Client: The target is a bacterial KARI N-terminal Rossmann domain-containing protein: MESSSSSLQVPEYLLGKRVAILGYSRAGQEYAKLLREKEISVVIGLRPVDDSWAKAEDDGFTVKTLWEAVESASIIQVW

The starting antibody Fv, numbered sequentially along each chain, is: VH: QVQLQQSDAELVKPGASVKISCKASGYTFTGRGMHWVKQKPEQGLEWIGYIVTLIDMIKYNEKFKGKATLTADKSSSTAYMQLNSLTSEDSAVYFCKMKGPEYWGQGTTLTVSS VL: DIVMTQSQKFMSTSLGNRVSVTCKASQNIENAVAWFQQKPGQSPKTLIYSASYRKSGVPDRFTGSGSGTDFTLTINNVQSEDLAEYFCQQELKSPFTFGGGTKLEIK

The two are predicted to dock like this:
């Protein structure tokens, strides 16, 4: 996936939706930050043992287990 | 355009099983929850459960565990709900609903008659 | 389980009026409420999601408001085709419970 914050497009159908991003890959981090910048609700879904849990929280995201993140979300994505 | 097409009405005897289908078209199937809802005229709407095929996640309302079984076929974008050990209490209209695009199927009427 | 209460089972109004349907959650559900319209013999149709976002194709006379525990669906300039039953549903955590419904009649 090609990305930069100025060229990455957020589909309009995401407005008002709760988005779960499963995993916290580099691409996923960039997309989550773009969604937040566009004021779209984002939750990061991770396993409790994932090393990236702390990083996602440090980046200011709400982090939940995979099933908790999926349950409240309208849109579920893996990056 | 998103459409959810459910299978036809069923008339069955007590003790039987039935499998209701819900075919999605015009939208991405795997990254959305497919929900199932029961409606009886005097008892309102009850949430049965959901399936999310992207991560093979299924969750049931405790009230329907053992009664309902949710499955899906990703290749045909079709969700299924099987209802077992049918009684007259299972007579209702059953809907599928895809969260995300916020569309409802047309409903499948189940009549359990002795 | 989160209980969704629609305290008015029936409402009556006249064409062109404004009517408000209320829904109360037994605990904080943030903005995780959807509103549905159901006409006799038909499936529900989603009007509002996430408390205030109108689904594509829904007339702008339908508006949603509220957060936390108290939610309102407002229908401005009521039209004859708005004769229906209206349900709320919480979508925060399972089981995803519905309100009991409010039937709108037009005199």
């Amino acid at each position: 996936m090609e990305s930069s914050s100025s060229s990455l497009q957020v589909p309009e159908y995401l407005l008002g939706k709760r988005v779960a991003i499963l995993g916290y890959s580099r691409a996923g981090q960039e997309y989550a930050k773009l969604l937040r910048e566009k004021e779209i609700s984002v939750v990061i879904g991770l396993r409790p043992v994932d090393d990236s849990w702390a990083k996602a929280e440090d980046d200011g995201f709400t982090v939940k287990t995979l099933w908790e993140a999926v349950e409240s979300a309208s849109i579920i994505q893996v990056w | 355009q998103v459409q959810l097409q459910q299978s036809d009405a069923e008339l069955v005897k007590p003790g039987a099983s039935v499998k209701i289908s819900c075919k999605a078209s015009g939208y991405t199937f795997t990254g959305r929850g497919m929900h199932w809802v029961k409606q009886k005229p005097e008892q309102g709407l009850e949430w049965i459960g959901y399936i999310v095929t992207l991560i093979d996640m299924i969750k049931y309302n405790e009230k329907f565990k053992g009664k309902a079984t949710l499955t899906a076929d990703k290749s045909s974008s079709t969700a299924y709900m099987q209802l077992n050990s049918l009684t007259s209490e299972d007579s209702a209209v059953y809907f599928c609903k895809m969260k995300g695009p916020e569309y409802w199927g047309q409903g499948t009427t189940l009549t359990v008659s002795s | 389980d989160i209980v969704m209460t629609q305290s008015q089972k029936f409402m009556s109004t006249s064409l062109g009026n404004r009517v408000s349907v209320t829904c109360k959650a037994s605990q904080n559900i943030e903005n995780a409420v959807a509103w549905f319209q159901q006409k006799p013999g038909q499936s529900p149709k989603t009007l509002i999601y996430s408390a205030s976002y109108r689904k594509s194709g829904v007339p702008d006379r339908f508006t949603g408001s509220g957060s936390g525990t108290d939610f309102t669906l407002t229908i401005n300039n009521v039209q004859s085709e708005d004769l229906a039953e209206y349900f709320c549903q919480q979508e925060l955590k399972s089981p995803f419970t519905f309100g009991g419904g409010t039937k709108l009649e037009i005199k």

Consultant: Every structure and binding outcome here is a prediction, with nothing measured.

Client: What happens with VL S94N+F96Y?

Consultant: This candidate is predicted to destabilize the complex severely. In the starting design, both residues hold target E71: S94 through backbone and side-chain hydrogen bonds, F96 through packing. The candidate has no reliable pose, so crowding there is only a guess.

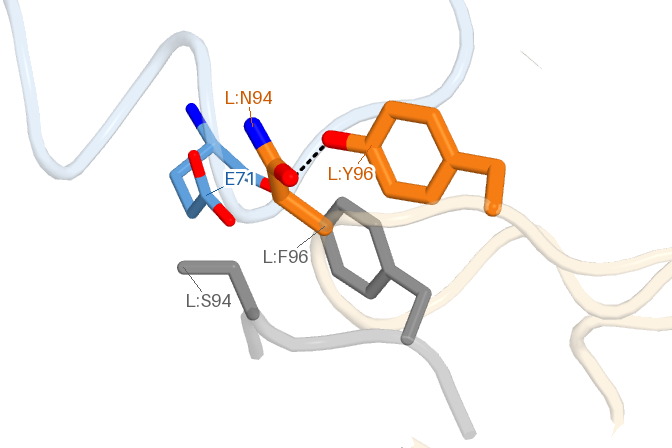
VL S94N+F96Y beside target E71, with old side chains gray, new ones orange and target residues blue. Each close-up shows one of several predicted models, with close polar atoms joined by dashes; some don't hold up in repeat predictions, and the text doesn't count them.

Client: And VL N31D?

Consultant: It is predicted to be harmful. A hydrogen bond to target R18 becomes a salt bridge, which leaves the loss unexplained. Neighboring VL E30 already pairs with R18, so a second acid may add more repulsion than attraction.

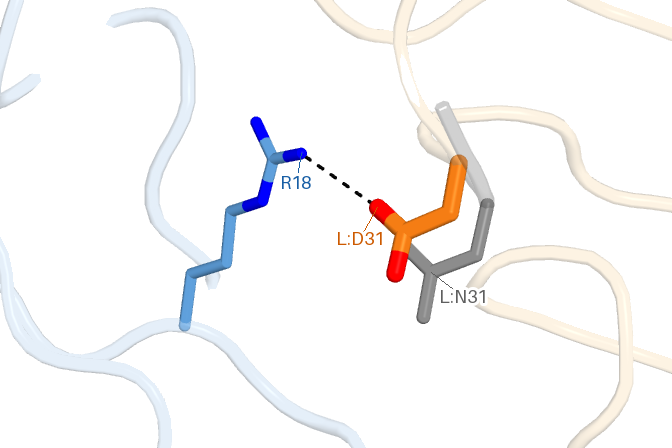
VL N31D beside target R18.

Client: How about VH I55L + VL S50D?

Consultant: The pair is predicted to be very harmful. I55 rests against target L22 and V70, while S50 hydrogen-bonds to the backbone of target G16. Aspartate may lack the donor needed there, but without a dependable pose neither substitution can be singled out.

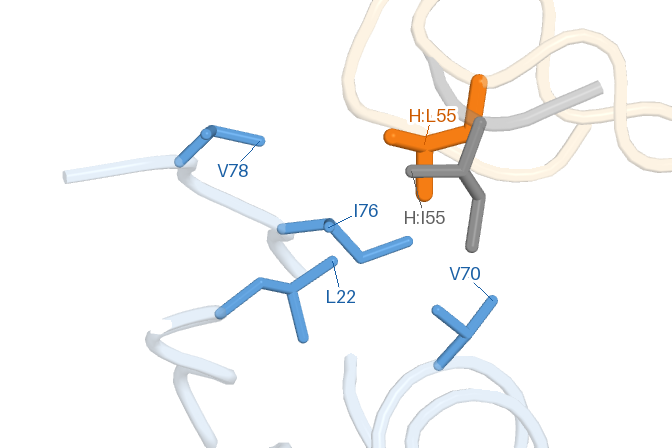
VH I55L with target L22, V70, I76 and V78.

Client: What of VH G100V + VL N31Y?

Consultant: Strong destabilization is predicted. G100, in CDR-H3, makes a backbone hydrogen bond to target K17, and N31 bonds to target R18. Added bulk could obstruct either, though no convincing pose emerges to show it.

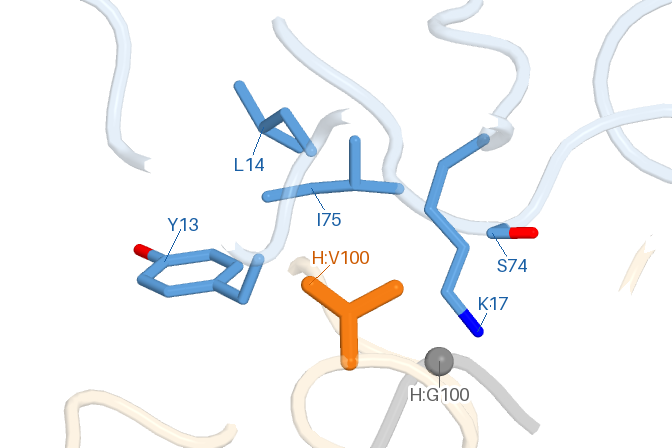
VH G100V with target Y13, L14, K17, S74 and I75.

Client: And VL A32L?

Consultant: This is predicted to stabilize the complex and becomes the incumbent. Alanine only grazes target R18, whereas leucine also brushes target S72, perhaps filling spare room beside CDR-L1. Elsewhere, VH K59 gains packing against target W67.

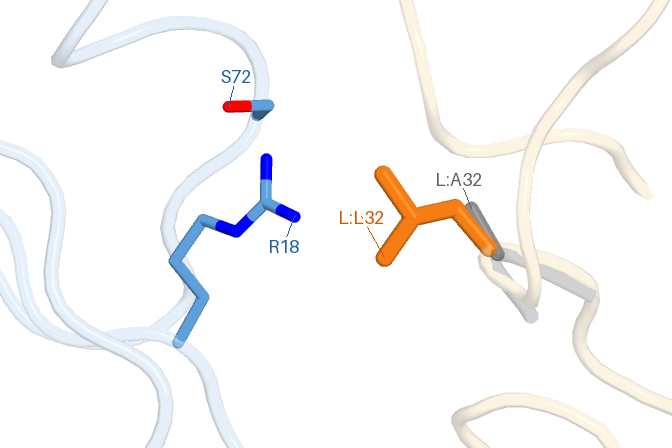
VL A32L with target R18 and S72.

Client: How does VH Y50R + VL L92F compare?

Consultant: It is predicted to be harmful relative to the incumbent. Arginine keeps tyrosine's packing on target E71, adding a salt bridge to it and hydrogen bonds to the target's V70 and E71 backbone. But VH K59 loses its own bridge to E71, suggesting competition, and VH G100 loses its bond to target K17. Position 92 stays peripheral with either residue.

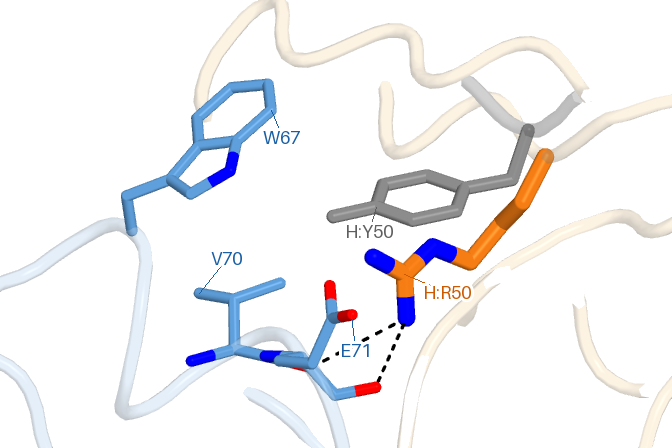
VH Y50R with target W67, V70 and E71.

Client: What about VL V33L+K93R?

Consultant: These are predicted to be helpful, and both carry forward. Position 33 has no lasting target contact, and 93 only skims target E71, before or after. The benefit may be indirect: VL E30 gains a salt bridge to target K64, and VL L32 now packs against target S72.

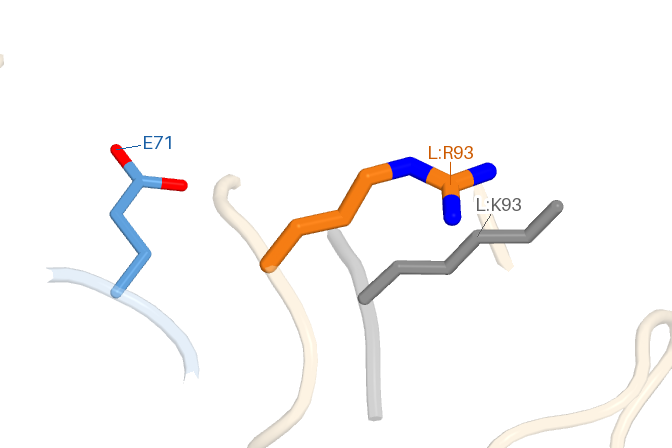
VL K93R beside target E71.

Client: And VH L54F + VL Y49F?

Consultant: The pair is predicted to be harmless but no improvement, so the incumbent stays. Position 54 keeps target I76 and trades Q77 for V78. Framework position 49 loses its hydrogen bond to the target's L15 backbone but still lies against G16 and K17, so the ring may matter more than the hydroxyl.

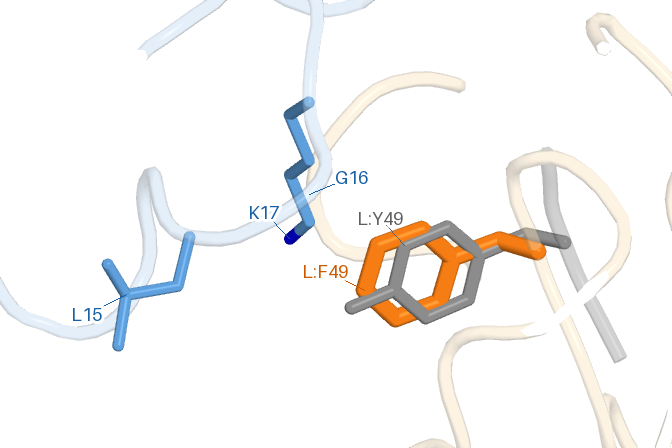
VL Y49F with target L15, G16 and K17.

Client: What does VH L54S+I55F do?

Consultant: It is predicted to destabilize the complex. Serine gives up leucine's packing on target I76 and Q77, and phenylalanine leaves target L22 for I76, Q77 and V78. One residue apparently cannot replace two on this largely hydrophobic patch. The bond from VH G100 to target K17 also disappears.

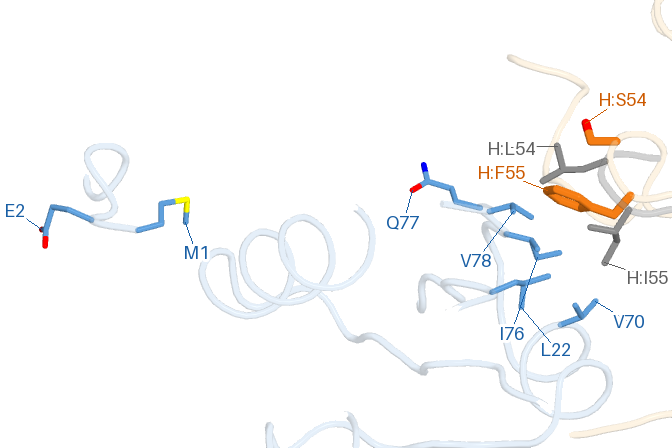
VH L54S+I55F with target residues including L22, I76, Q77 and V78.

Client: And VL E30D+F96N?

Consultant: The prediction is that they are harmful. The shorter acid keeps target R18 but loses K64, presumably for lack of reach. Asparagine abandons phenylalanine's packing on target E71, and VH Y50 loses a hydrogen bond that it makes to E71 in the incumbent.

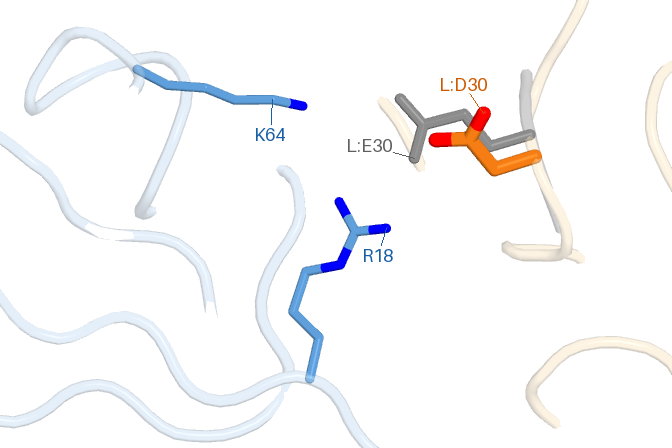
VL E30D with target R18 and K64.

Client: How about VH Y27L + VL L92Y?

Consultant: This candidate is predicted to weaken the complex. Neither residue at 27 steadily touches the target, and 92 goes from grazing target K64, E71 and S72 to S72 alone. VH Y50 and K99 lose their contacts with E71, so either substitution may be shifting the loops.

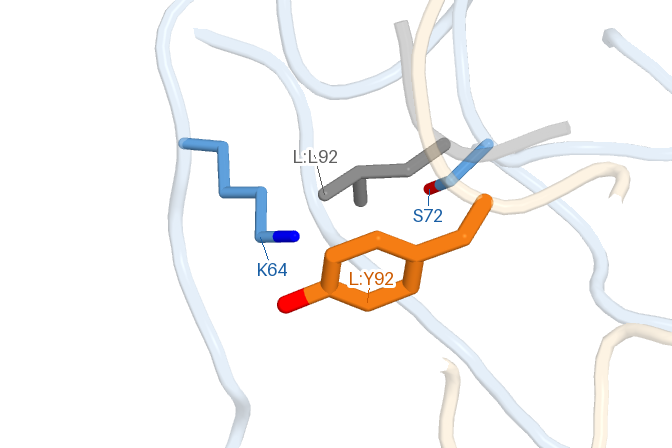
VL L92Y with target K64 and S72.

Client: What happens with VH L54Y + VL F96L?

Consultant: It is predicted to destabilize the complex greatly. Tyrosine trades target I76 and Q77 for V78. Leucine loses the ring's contact with target E71, VH Y50 also lets go of E71, and VH R32 leaves target I75. A new salt bridge from VH E102 to target K17 apparently cannot compensate.

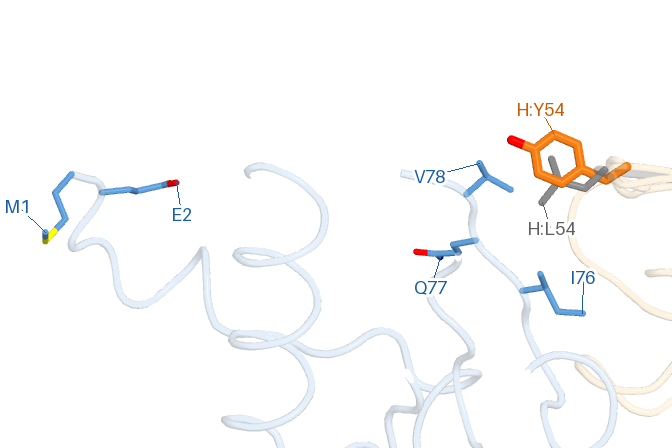
VH L54Y with target residues including I76, Q77 and V78.

Client: And VH G33A+I55V?

Consultant: Together they are predicted to stabilize the complex, giving a new incumbent. Position 33 still lightly touches target I76, and 55 still packs against target L22, so the contacts do not explain the gain. Alanine might stiffen CDR-H1, or valine fit more neatly.

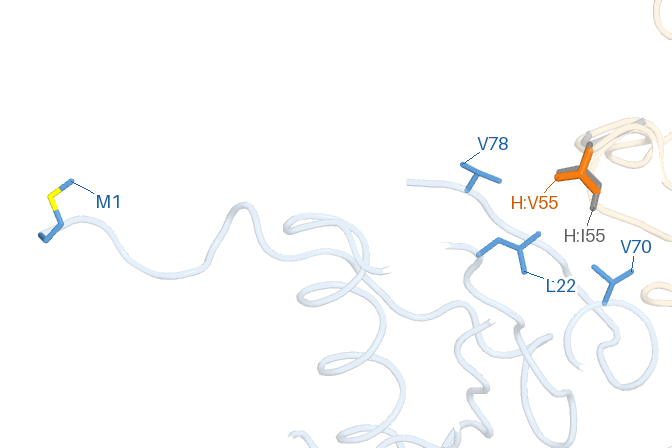
VH I55V with target M1, L22, V70 and V78.

Client: What about VL E91I+S94D?

Consultant: The predicted harm is large, and no trustworthy pose results. E91 only skirts target E71 and S72, but S94 bonds twice to E71. Aspartate would set one negative charge against another, though isoleucine may share the blame.

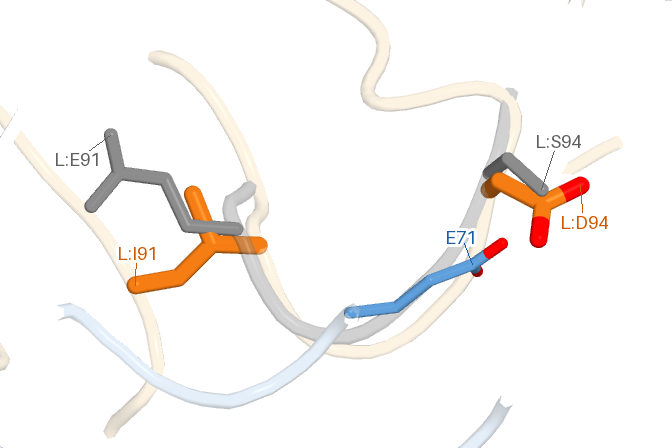
VL E91I+S94D laid onto the incumbent's pose beside target E71.

Client: And VH G100P + VL R93V?

Consultant: These are predicted to destabilize the complex sharply, leaving its pose uncertain. Proline restricts the backbone and lacks an amide hydrogen, which could break glycine's bond to target K17. Valine removes a positive charge that grazes target E71.

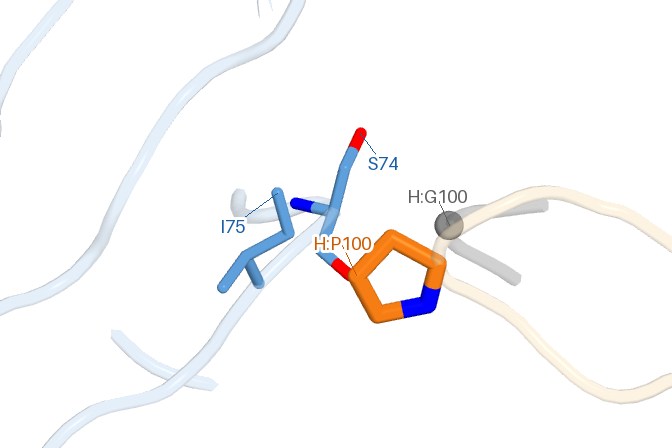
VH G100P laid onto the incumbent's pose near target S74 and I75.

Client: Which design is best overall?

Consultant: The incumbent, carrying VH G33A+I55V and VL A32L+V33L+K93R, is predicted to be far better than the start, with a confidently modelled interface: VH: QVQLQQSDAELVKPGASVKISCKASGYTFTGRAMHWVKQKPEQGLEWIGYIVTLVDMIKYNEKFKGKATLTADKSSSTAYMQLNSLTSEDSAVYFCKMKGPEYWGQGTTLTVSS VL: DIVMTQSQKFMSTSLGNRVSVTCKASQNIENLLAWFQQKPGQSPKTLIYSASYRKSGVPDRFTGSGSGTDFTLTINNVQSEDLAEYFCQQELRSPFTFGGGTKLEIK

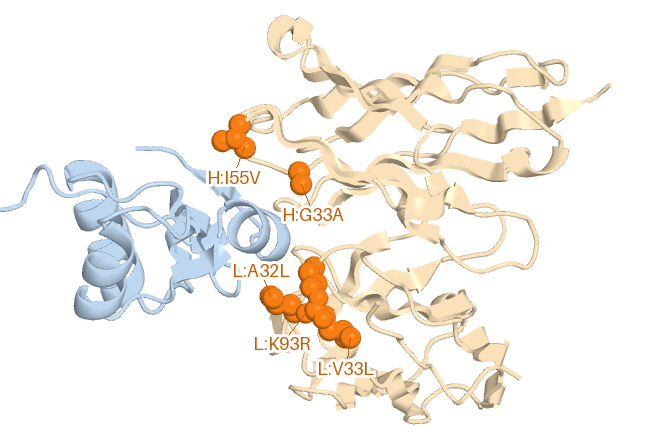
The whole final complex, with target pale blue, binder pale orange and changed side chains as orange spheres.

Client: What does this target want from a binder?

Consultant: The predictions favor surrounding target E71 with hydrogen bonds from VL S94 and VH Y50, aromatic packing from VL F96, and a salt bridge from VH K59. They favor hydrophobic side chains across CDR-H2, with leucine or phenylalanine at VH 54 against target I76 and a compact valine at VH 55 against target L22. VL 30 suits a glutamate long enough to span target R18 and K64, and VL 32 a leucine beside target S72. Backbone bonds from VH G31 to target I76 and VH G100 to target K17, plus rings at VL 49 and 53 along target L15 to K17, complete the grip.

They disfavor an acid at VL 31. Replacing VH G100, VL S94 or VL F96, or putting an acid at VL 50, also looks risky, though that evidence comes only from paired substitutions. An added salt bridge is no assurance of a better predicted complex.